Scientist: The target is acyl carrier protein from Ancylobacter tetraedralis: MMNFDAGVVEAMDVIPQLRKFLETESAAASSASTVLPDDDLLELGLIDSLTLLKLVSFLEQSFGISVFDEDLIKENFSTMNNIQIFITNKIENKGQS

The starting minibinder is: MSRKERKEKRKLLKKIKKQNYEFVRLVLSDEEEIKEALKVVDELIEIGEDYIEDDGITKEDLIKRQRKVAKKHPRVERLGRLLIQVIVFFLT

Co-folded model of the target and the binder:
Amino acid sequence: MMNFDAGVVEAMDVIPQLRKFLETESAAASSASTVLPDDDLLELGLIDSLTLLKLVSFLEQSFGISVFDEDLIKENFSTMNNIQIFITNKIENKGQS
Amino acid sequence: MSRKERKEKRKLLKKIKKQNYEFVRLVLSDEEEIKEALKVVDELIEIGEDYIEDDGITKEDLIKRQRKVAKKHPRVERLGRLLIQVIVFFLT
Repeated sequence: MMNFDAGVVEAMDVIPQLRKFLETESAAASSASTVLPDDDLLELGLIDSLTLLKLVSFLEQSFGISVFDEDLIKENFSTMNNIQIFITNKIENKGQS
Repeated sequence: MSRKERKEKRKLLKKIKKQNYEFVRLVLSDEEEIKEALKVVDELIEIGEDYIEDDGITKEDLIKRQRKVAKKHPRVERLGRLLIQVIVFFLT
């Protein structure tokens, strides 16, 4: 029997929170207000190593998830949409063991 | 790796080192933990430099060597593993 006690996902607020984070913490913060959900954050210069370190900490604190070594790949973190998908999957998988 | 790519990776790794030092001081307040974490940064960066200079070192080898560093410093191991993740993300 599948465990249905996965947390209810509030991930539909993820993009606004990511935008606010980028507006305050990004190396190119002035560009953050116009970033589209599928824009590549690395190519646009919005994320460097310091910003990514802060981002992981922000995601863990804000969404109660754990980012493991294998999770930090470009597929998961290249766009705001991909980050939202990653967070949603992490939240949904917390109810499974 | 081409000579041009290697030169760019060296510049990138120098920037990452400076930013890792900054991050350590942002998230830790205990001086003994800071000292230990800065030592971890130095060791992780040195391994990253070896990776840049030696085509025989694979991504998996880089990660393996860096994880050994984090395990040697259990008091700051969580921070060390995060630093590894970010180094690997940009360097590979």

Colleague: All structures and binding changes here are computed predictions, not measurements.

Scientist: Would Arg67His with Phe89Tyr make the binder better?

Colleague: Probably not; it looks far worse. In helix 3, His67 trades a salt bridge with target Asp69 for a hydrogen bond. In helix 4, Tyr89 keeps most of the old ring's packing but loses target Leu42. Its hydroxyl may suit that greasy patch poorly, though either replacement could be responsible.

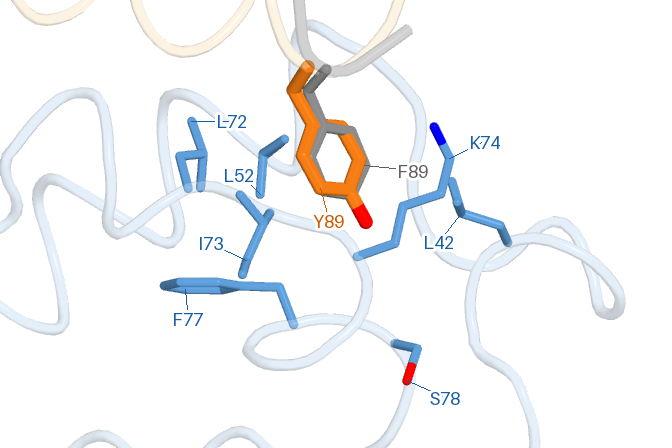
Phe89Tyr, old side chain gray and new orange, with target Leu42, Leu52 and Phe77 in blue. Each close-up shows one of several predicted models, with close polar atoms joined by dashes; the discussion ignores those that don't recur across predictions.

Scientist: Give me a call on Phe23Tyr, Glu33Leu and Arg65Met: keep, cut, or indifferent?

Colleague: Keep; predicted binding improves, and this candidate becomes the reference we build on. In helix 1, Tyr23 still lies against target Leu50, Leu53 and Lys54, and adds a hydrogen bond to Ser57. That plausibly helps, but it isn't separated from the other replacements, which make no lasting target contact.

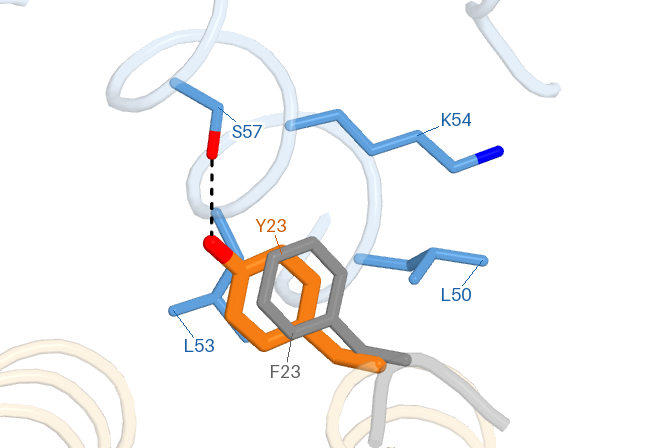
Phe23Tyr beside target Leu50, Leu53, Lys54 and Ser57.

Scientist: After Ile16Leu, Val86Trp and Phe89Met, does the binder bind more or less avidly?

Colleague: Far less avidly, the prediction suggests. In the reference, Ile16 and Val86 meet target Ser49, while Phe89 fills the hydrophobic patch. The candidate can't be placed reliably, so its contacts are unknown, though tryptophan may crowd a space that suits valine.

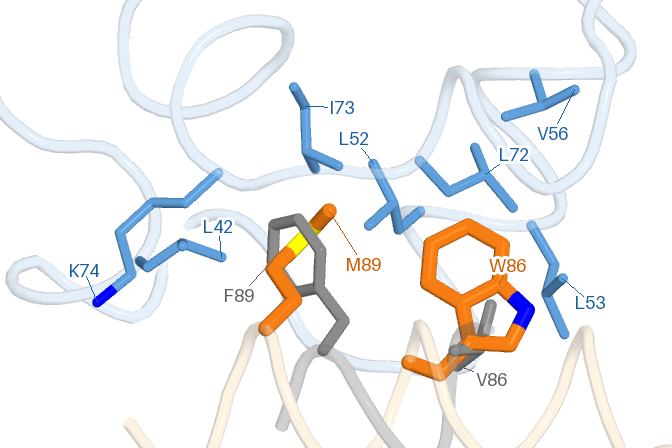
Phe89Met and Val86Trp with target Leu42, Leu52, Leu53 and Leu72.

Scientist: Do Glu22Arg, Leu26Trp and Phe90Leu raise, lower, or preserve binding?

Colleague: They are predicted to lower it sharply. Phe90 spans target Leu42, Ile47, Asp48, Ser49 and Leu52, whereas leucine reaches only Ser49. Arg22 merely grazes target Leu50, where glutamate packed, and Trp26 settles against target Lys54. The lost packing probably outweighs the gain.

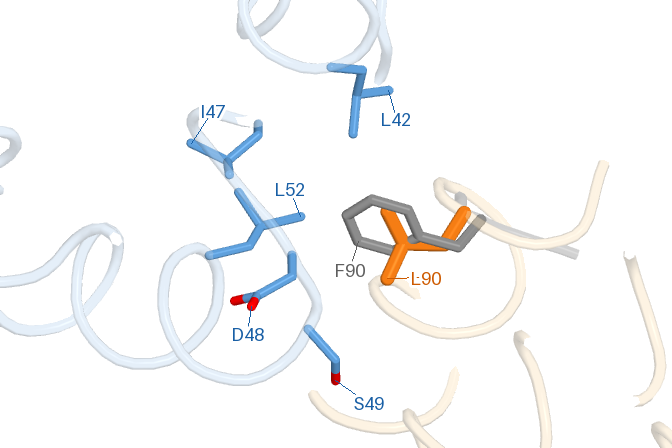
Phe90Leu with target Leu42, Ile47, Ser49 and Leu52.

Scientist: Could Asn20Ser and Leu62Lys boost avidity?

Colleague: Yes, a boost is predicted, and both carry forward into the new reference. Asn20 in helix 1 only brushes target Leu53, and Ser20 has no steady partner; nor does either residue at 62 in helix 3. Binder Arg67 even loses its salt bridge to target Asp69, so the contacts don't explain the gain.

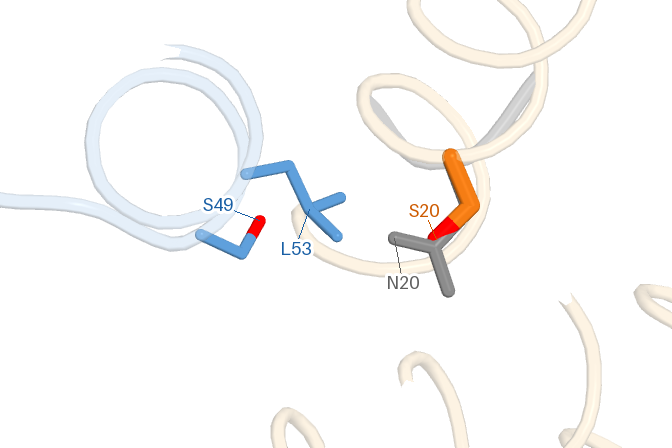
Asn20Ser near target Ser49 and Leu53.

Scientist: How does a candidate with Arg6Lys, Glu31Pro and Glu60Lys compare?

Colleague: It probably matches the reference, which stays. These binder positions, in helices 1, 2 and 3, hold no steady target contact before or after, which may explain the tolerance.

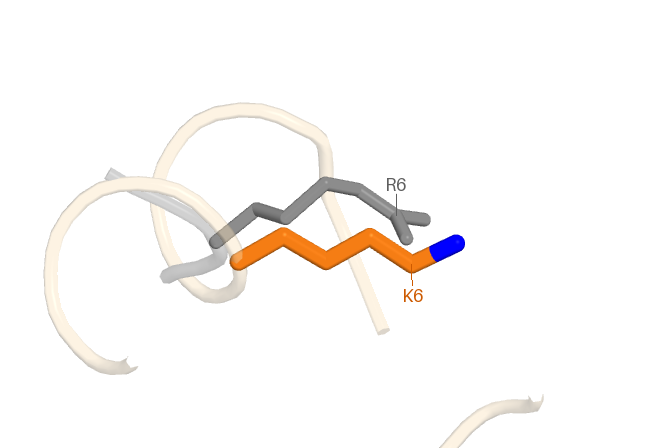
Arg6Lys, with no target residue close enough to draw.

Scientist: Would Phe89Pro and Phe90Tyr make the binder better?

Colleague: Probably not; it looks much worse. Both original rings cover target Leu42 and Leu52, and no dependable arrangement emerges without them. Proline removes a ring and may distort helix 4, but its effect can't be told apart from tyrosine's.

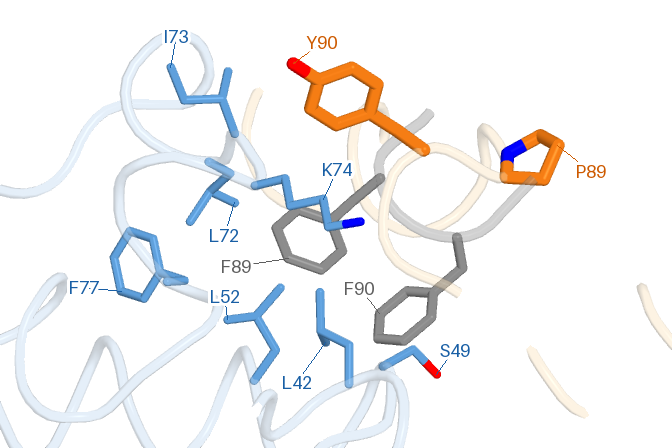
Phe89Pro and Phe90Tyr with target Leu42, Ser49, Leu52 and Phe77.

Scientist: Keep, cut, or indifferent on Gln85Phe with Phe90Val?

Colleague: Indifferent; predicted binding is flat, so the reference stands. Val90 touches only target Ser49. Phe85 gives up glutamine's hydrogen bond to the target Leu72 backbone but nestles among Leu52, Leu72, Ile73 and Phe77, partly taking over from binder Phe89. The new ring may offset the lost one.

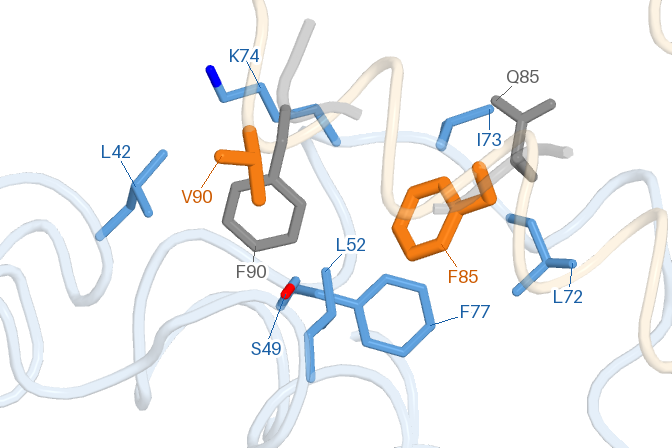
Gln85Phe and Phe90Val with target Ser49, Leu52, Leu72 and Phe77.

Scientist: After Gln19Glu, Leu82Ile and Gln85Phe, is binding more or less avid?

Colleague: Much less avid, as modelled. Glu19 in helix 1 keeps hydrogen bonds to target Ser49 and Leu50, but puts a negative charge beside Asp48, formerly a hydrogen-bond partner. Repulsion is a plausible cost. Meanwhile Ile82 leaves target Asp69, and Phe85 enters the hydrophobic patch as binder Phe89 loses much of its packing there.

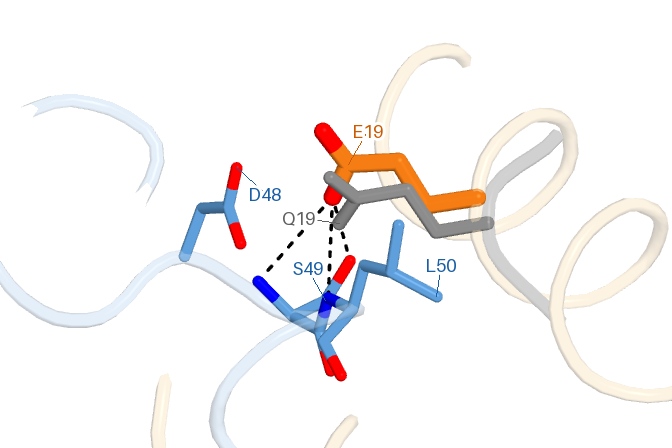
Gln19Glu beside target Asp48, Ser49 and Leu50.

Scientist: Do Tyr23Leu and Leu26Val raise, lower, or preserve binding?

Colleague: They lower predicted binding greatly. Leu23 still meets target Leu50 and Leu53 but cannot hydrogen-bond to Ser57. Val26 loses a faint touch on target Leu50 and Lys54, and binder Leu83 comes off target Leu53. Hydrophobicity alone may be insufficient at position 23.

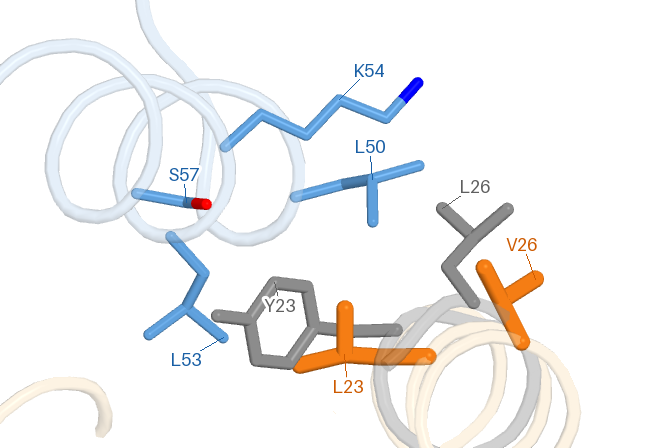
Tyr23Leu and Leu26Val with target Leu50, Leu53, Lys54 and Ser57.

Scientist: Could Arg78Asn and Thr92Gly boost avidity?

Colleague: No, they are expected to reduce it. Arg78 in helix 4 forms a salt bridge with target Glu60 and a hydrogen bond to the Val67 backbone; short, neutral asparagine makes neither. At the binder's tail, Gly92 loses a light contact with target Lys74, and binder Phe89's backbone hydrogen bond to that lysine also goes.

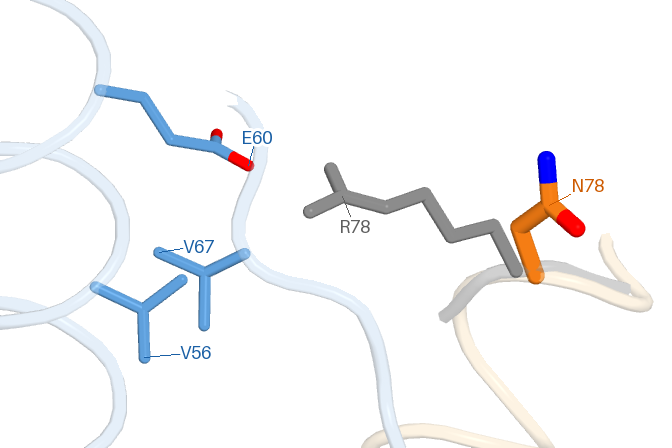
Arg78Asn near target Val56, Glu60 and Val67.

Scientist: How do Tyr23Asn and Arg81Trp fare against the reference?

Colleague: They probably underperform it by a wide margin. They remove the ring that reaches target Ser57 and the helix 4 charge that pairs with target Asp69. Either loss could matter, and the candidate's placement is too uncertain to describe new contacts.

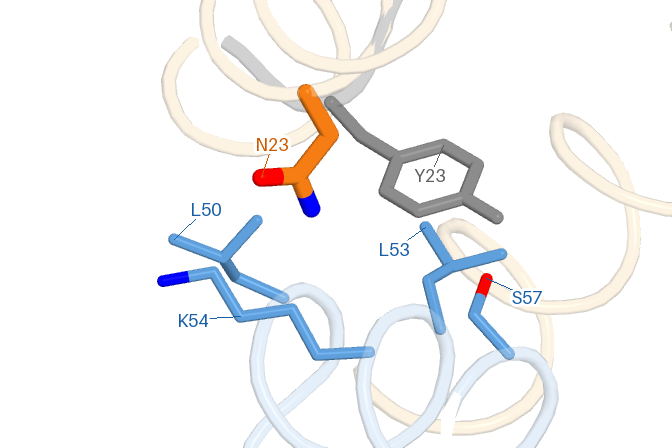
Tyr23Asn laid onto the earlier design's pose, with target Leu50, Leu53 and Ser57.

Scientist: Would Tyr23Leu, Leu26Ser and Arg78Gln make the binder better?

Colleague: Probably not; it looks far worse. Leu23 only skims target Leu53 and lacks the Ser57 bond, Ser26 has no steady partner, and Gln78 loses target Glu60 and Val67. Binder Glu22, Arg81 and Leu83 also shed packing, suggesting that both contacting helices loosen.

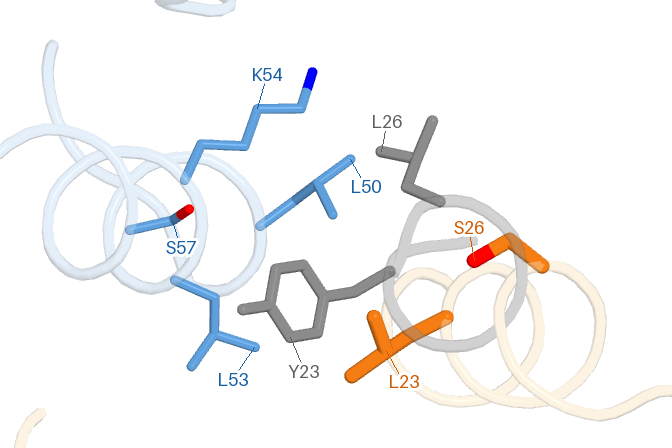
Tyr23Leu and Leu26Ser with target Leu50, Leu53, Lys54 and Ser57.

Scientist: What's your call on Arg78Gln, Gln85Glu and Phe90Trp?

Colleague: Cut; computed binding worsens greatly. The bridge to target Glu60 goes, and Glu85 sets a negative charge beside target Asp69, both probably unfavorable on this acidic surface. Trp90 hydrogen-bonds to target Ser49 but loses Leu52, while binder Lys15 loses its salt bridge to target Asp48.

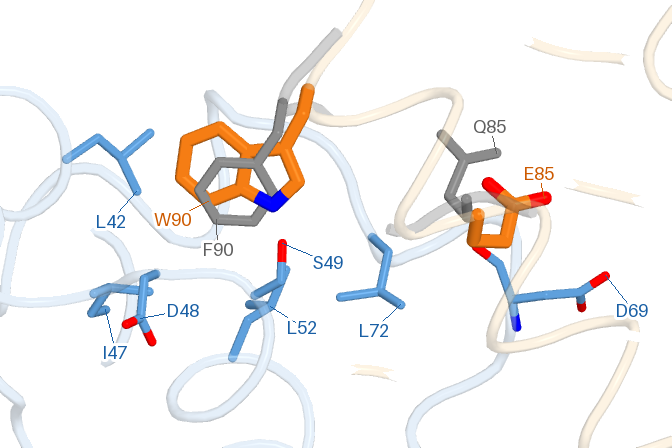
Phe90Trp and Gln85Glu with target Asp48, Ser49, Leu52 and Asp69.

Scientist: After Arg78Glu, Gln85Glu and Phe90Tyr, does it bind more or less avidly?

Colleague: Far less avidly, by prediction. Glu78 makes none of arginine's contacts, and Glu85 again faces target Asp69. Tyr90 hydrogen-bonds to the target backbone from Ile47 to Ser49 but stops packing against Leu42 and Ile47. The extra bonds apparently can't repay the combined losses.

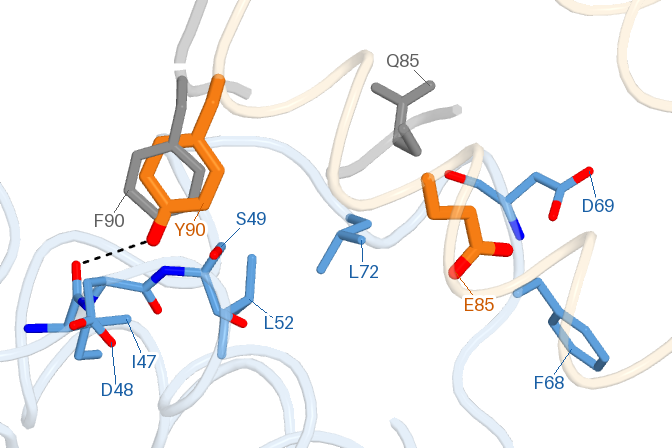
Phe90Tyr and Gln85Glu with target Ile47, Asp48, Ser49 and Asp69.

Scientist: Do Gln19Asn and Phe90Leu raise, lower, or preserve binding?

Colleague: They lower it in the prediction. The shorter Asn19 still bonds to target Ser49 but misses Asp48 and the nearby backbone. Leu90 retains only target Leu42 and Ser49, and binder Lys15 loses its salt bridge. Both new side chains may lack the reach this site favors.

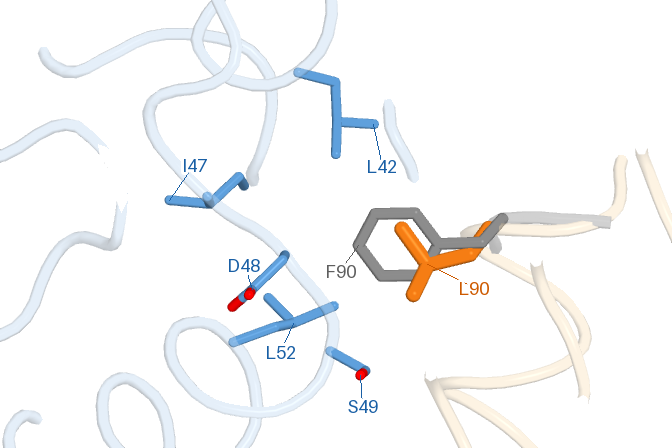
Phe90Leu beside target Leu42, Ile47, Asp48, Ser49 and Leu52.

Scientist: Could Leu26Arg and Leu82Ile boost avidity?

Colleague: No, modelled binding stays level, and neither is kept. Where leucine made only glancing contact, Arg26 pairs with target Glu25 but also approaches the target's positive Lys54, effects that may cancel. Ile82 keeps target Asp69 and adds Leu72, while binder Tyr23 slips off target Leu50.

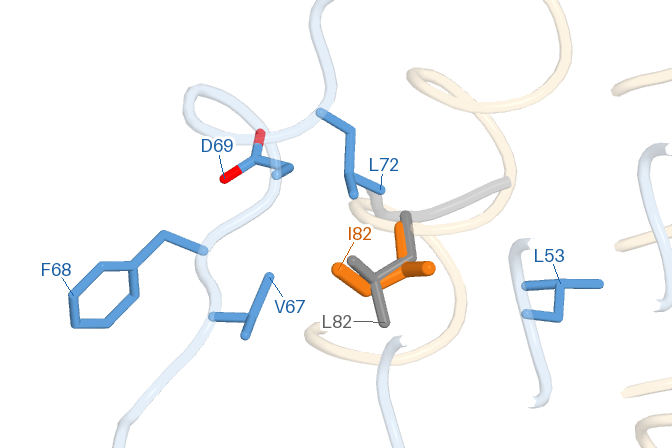
Leu82Ile near target Leu53, Asp69 and Leu72.

Scientist: Which design comes out best overall?

Colleague: The one carrying Asn20Ser, Phe23Tyr, Glu33Leu, Leu62Lys and Arg65Met. It is predicted to be far better than the start, with a confidently modelled interface: MSRKERKEKRKLLKKIKKQSYEYVRLVLSDEELIKEALKVVDELIEIGEDYIEDDGITKEDKIKMQRKVAKKHPRVERLGRLLIQVIVFFLT

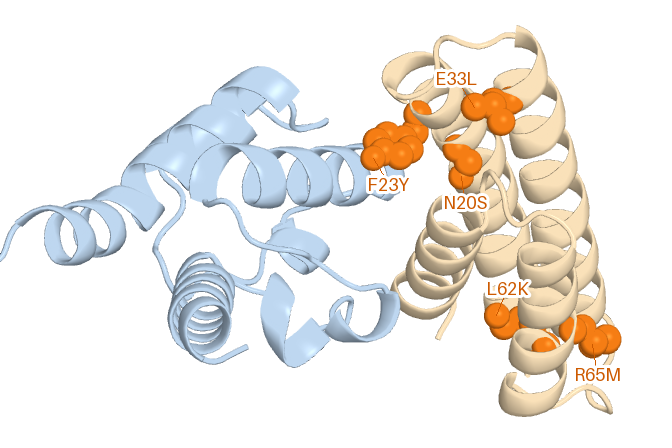
The final complex, target pale blue and binder pale orange, with side chains that differ from the start as orange spheres.

Scientist: So what does this target want from a binder?

Colleague: The predictions favor aromatic packing bordered by well-matched polar groups. On helix 4, Phe89 and Phe90 cover the target's hydrophobic patch around Leu42, Leu52 and Phe77, while Arg78 and Arg81 pair with target Glu60 and Asp69. On helix 1, Lys15 and the long, neutral Gln19 engage target Asp48, and Tyr23 supplies a ring for target Leu50 and Leu53 plus a hydroxyl for Ser57. Binder positions 6, 31 and 60 seem tolerant, and 26 and 82 accept some change.

Because the replacements come in groups, individual blame is an inference. Still, the predictions disfavor acids at binder positions 19 and 85, losing the arginine at 78 or the ring at 23, and replacing Phe89. They also disfavor replacing Phe90, whose loss is tolerated only in the candidate that gains a phenylalanine at 85.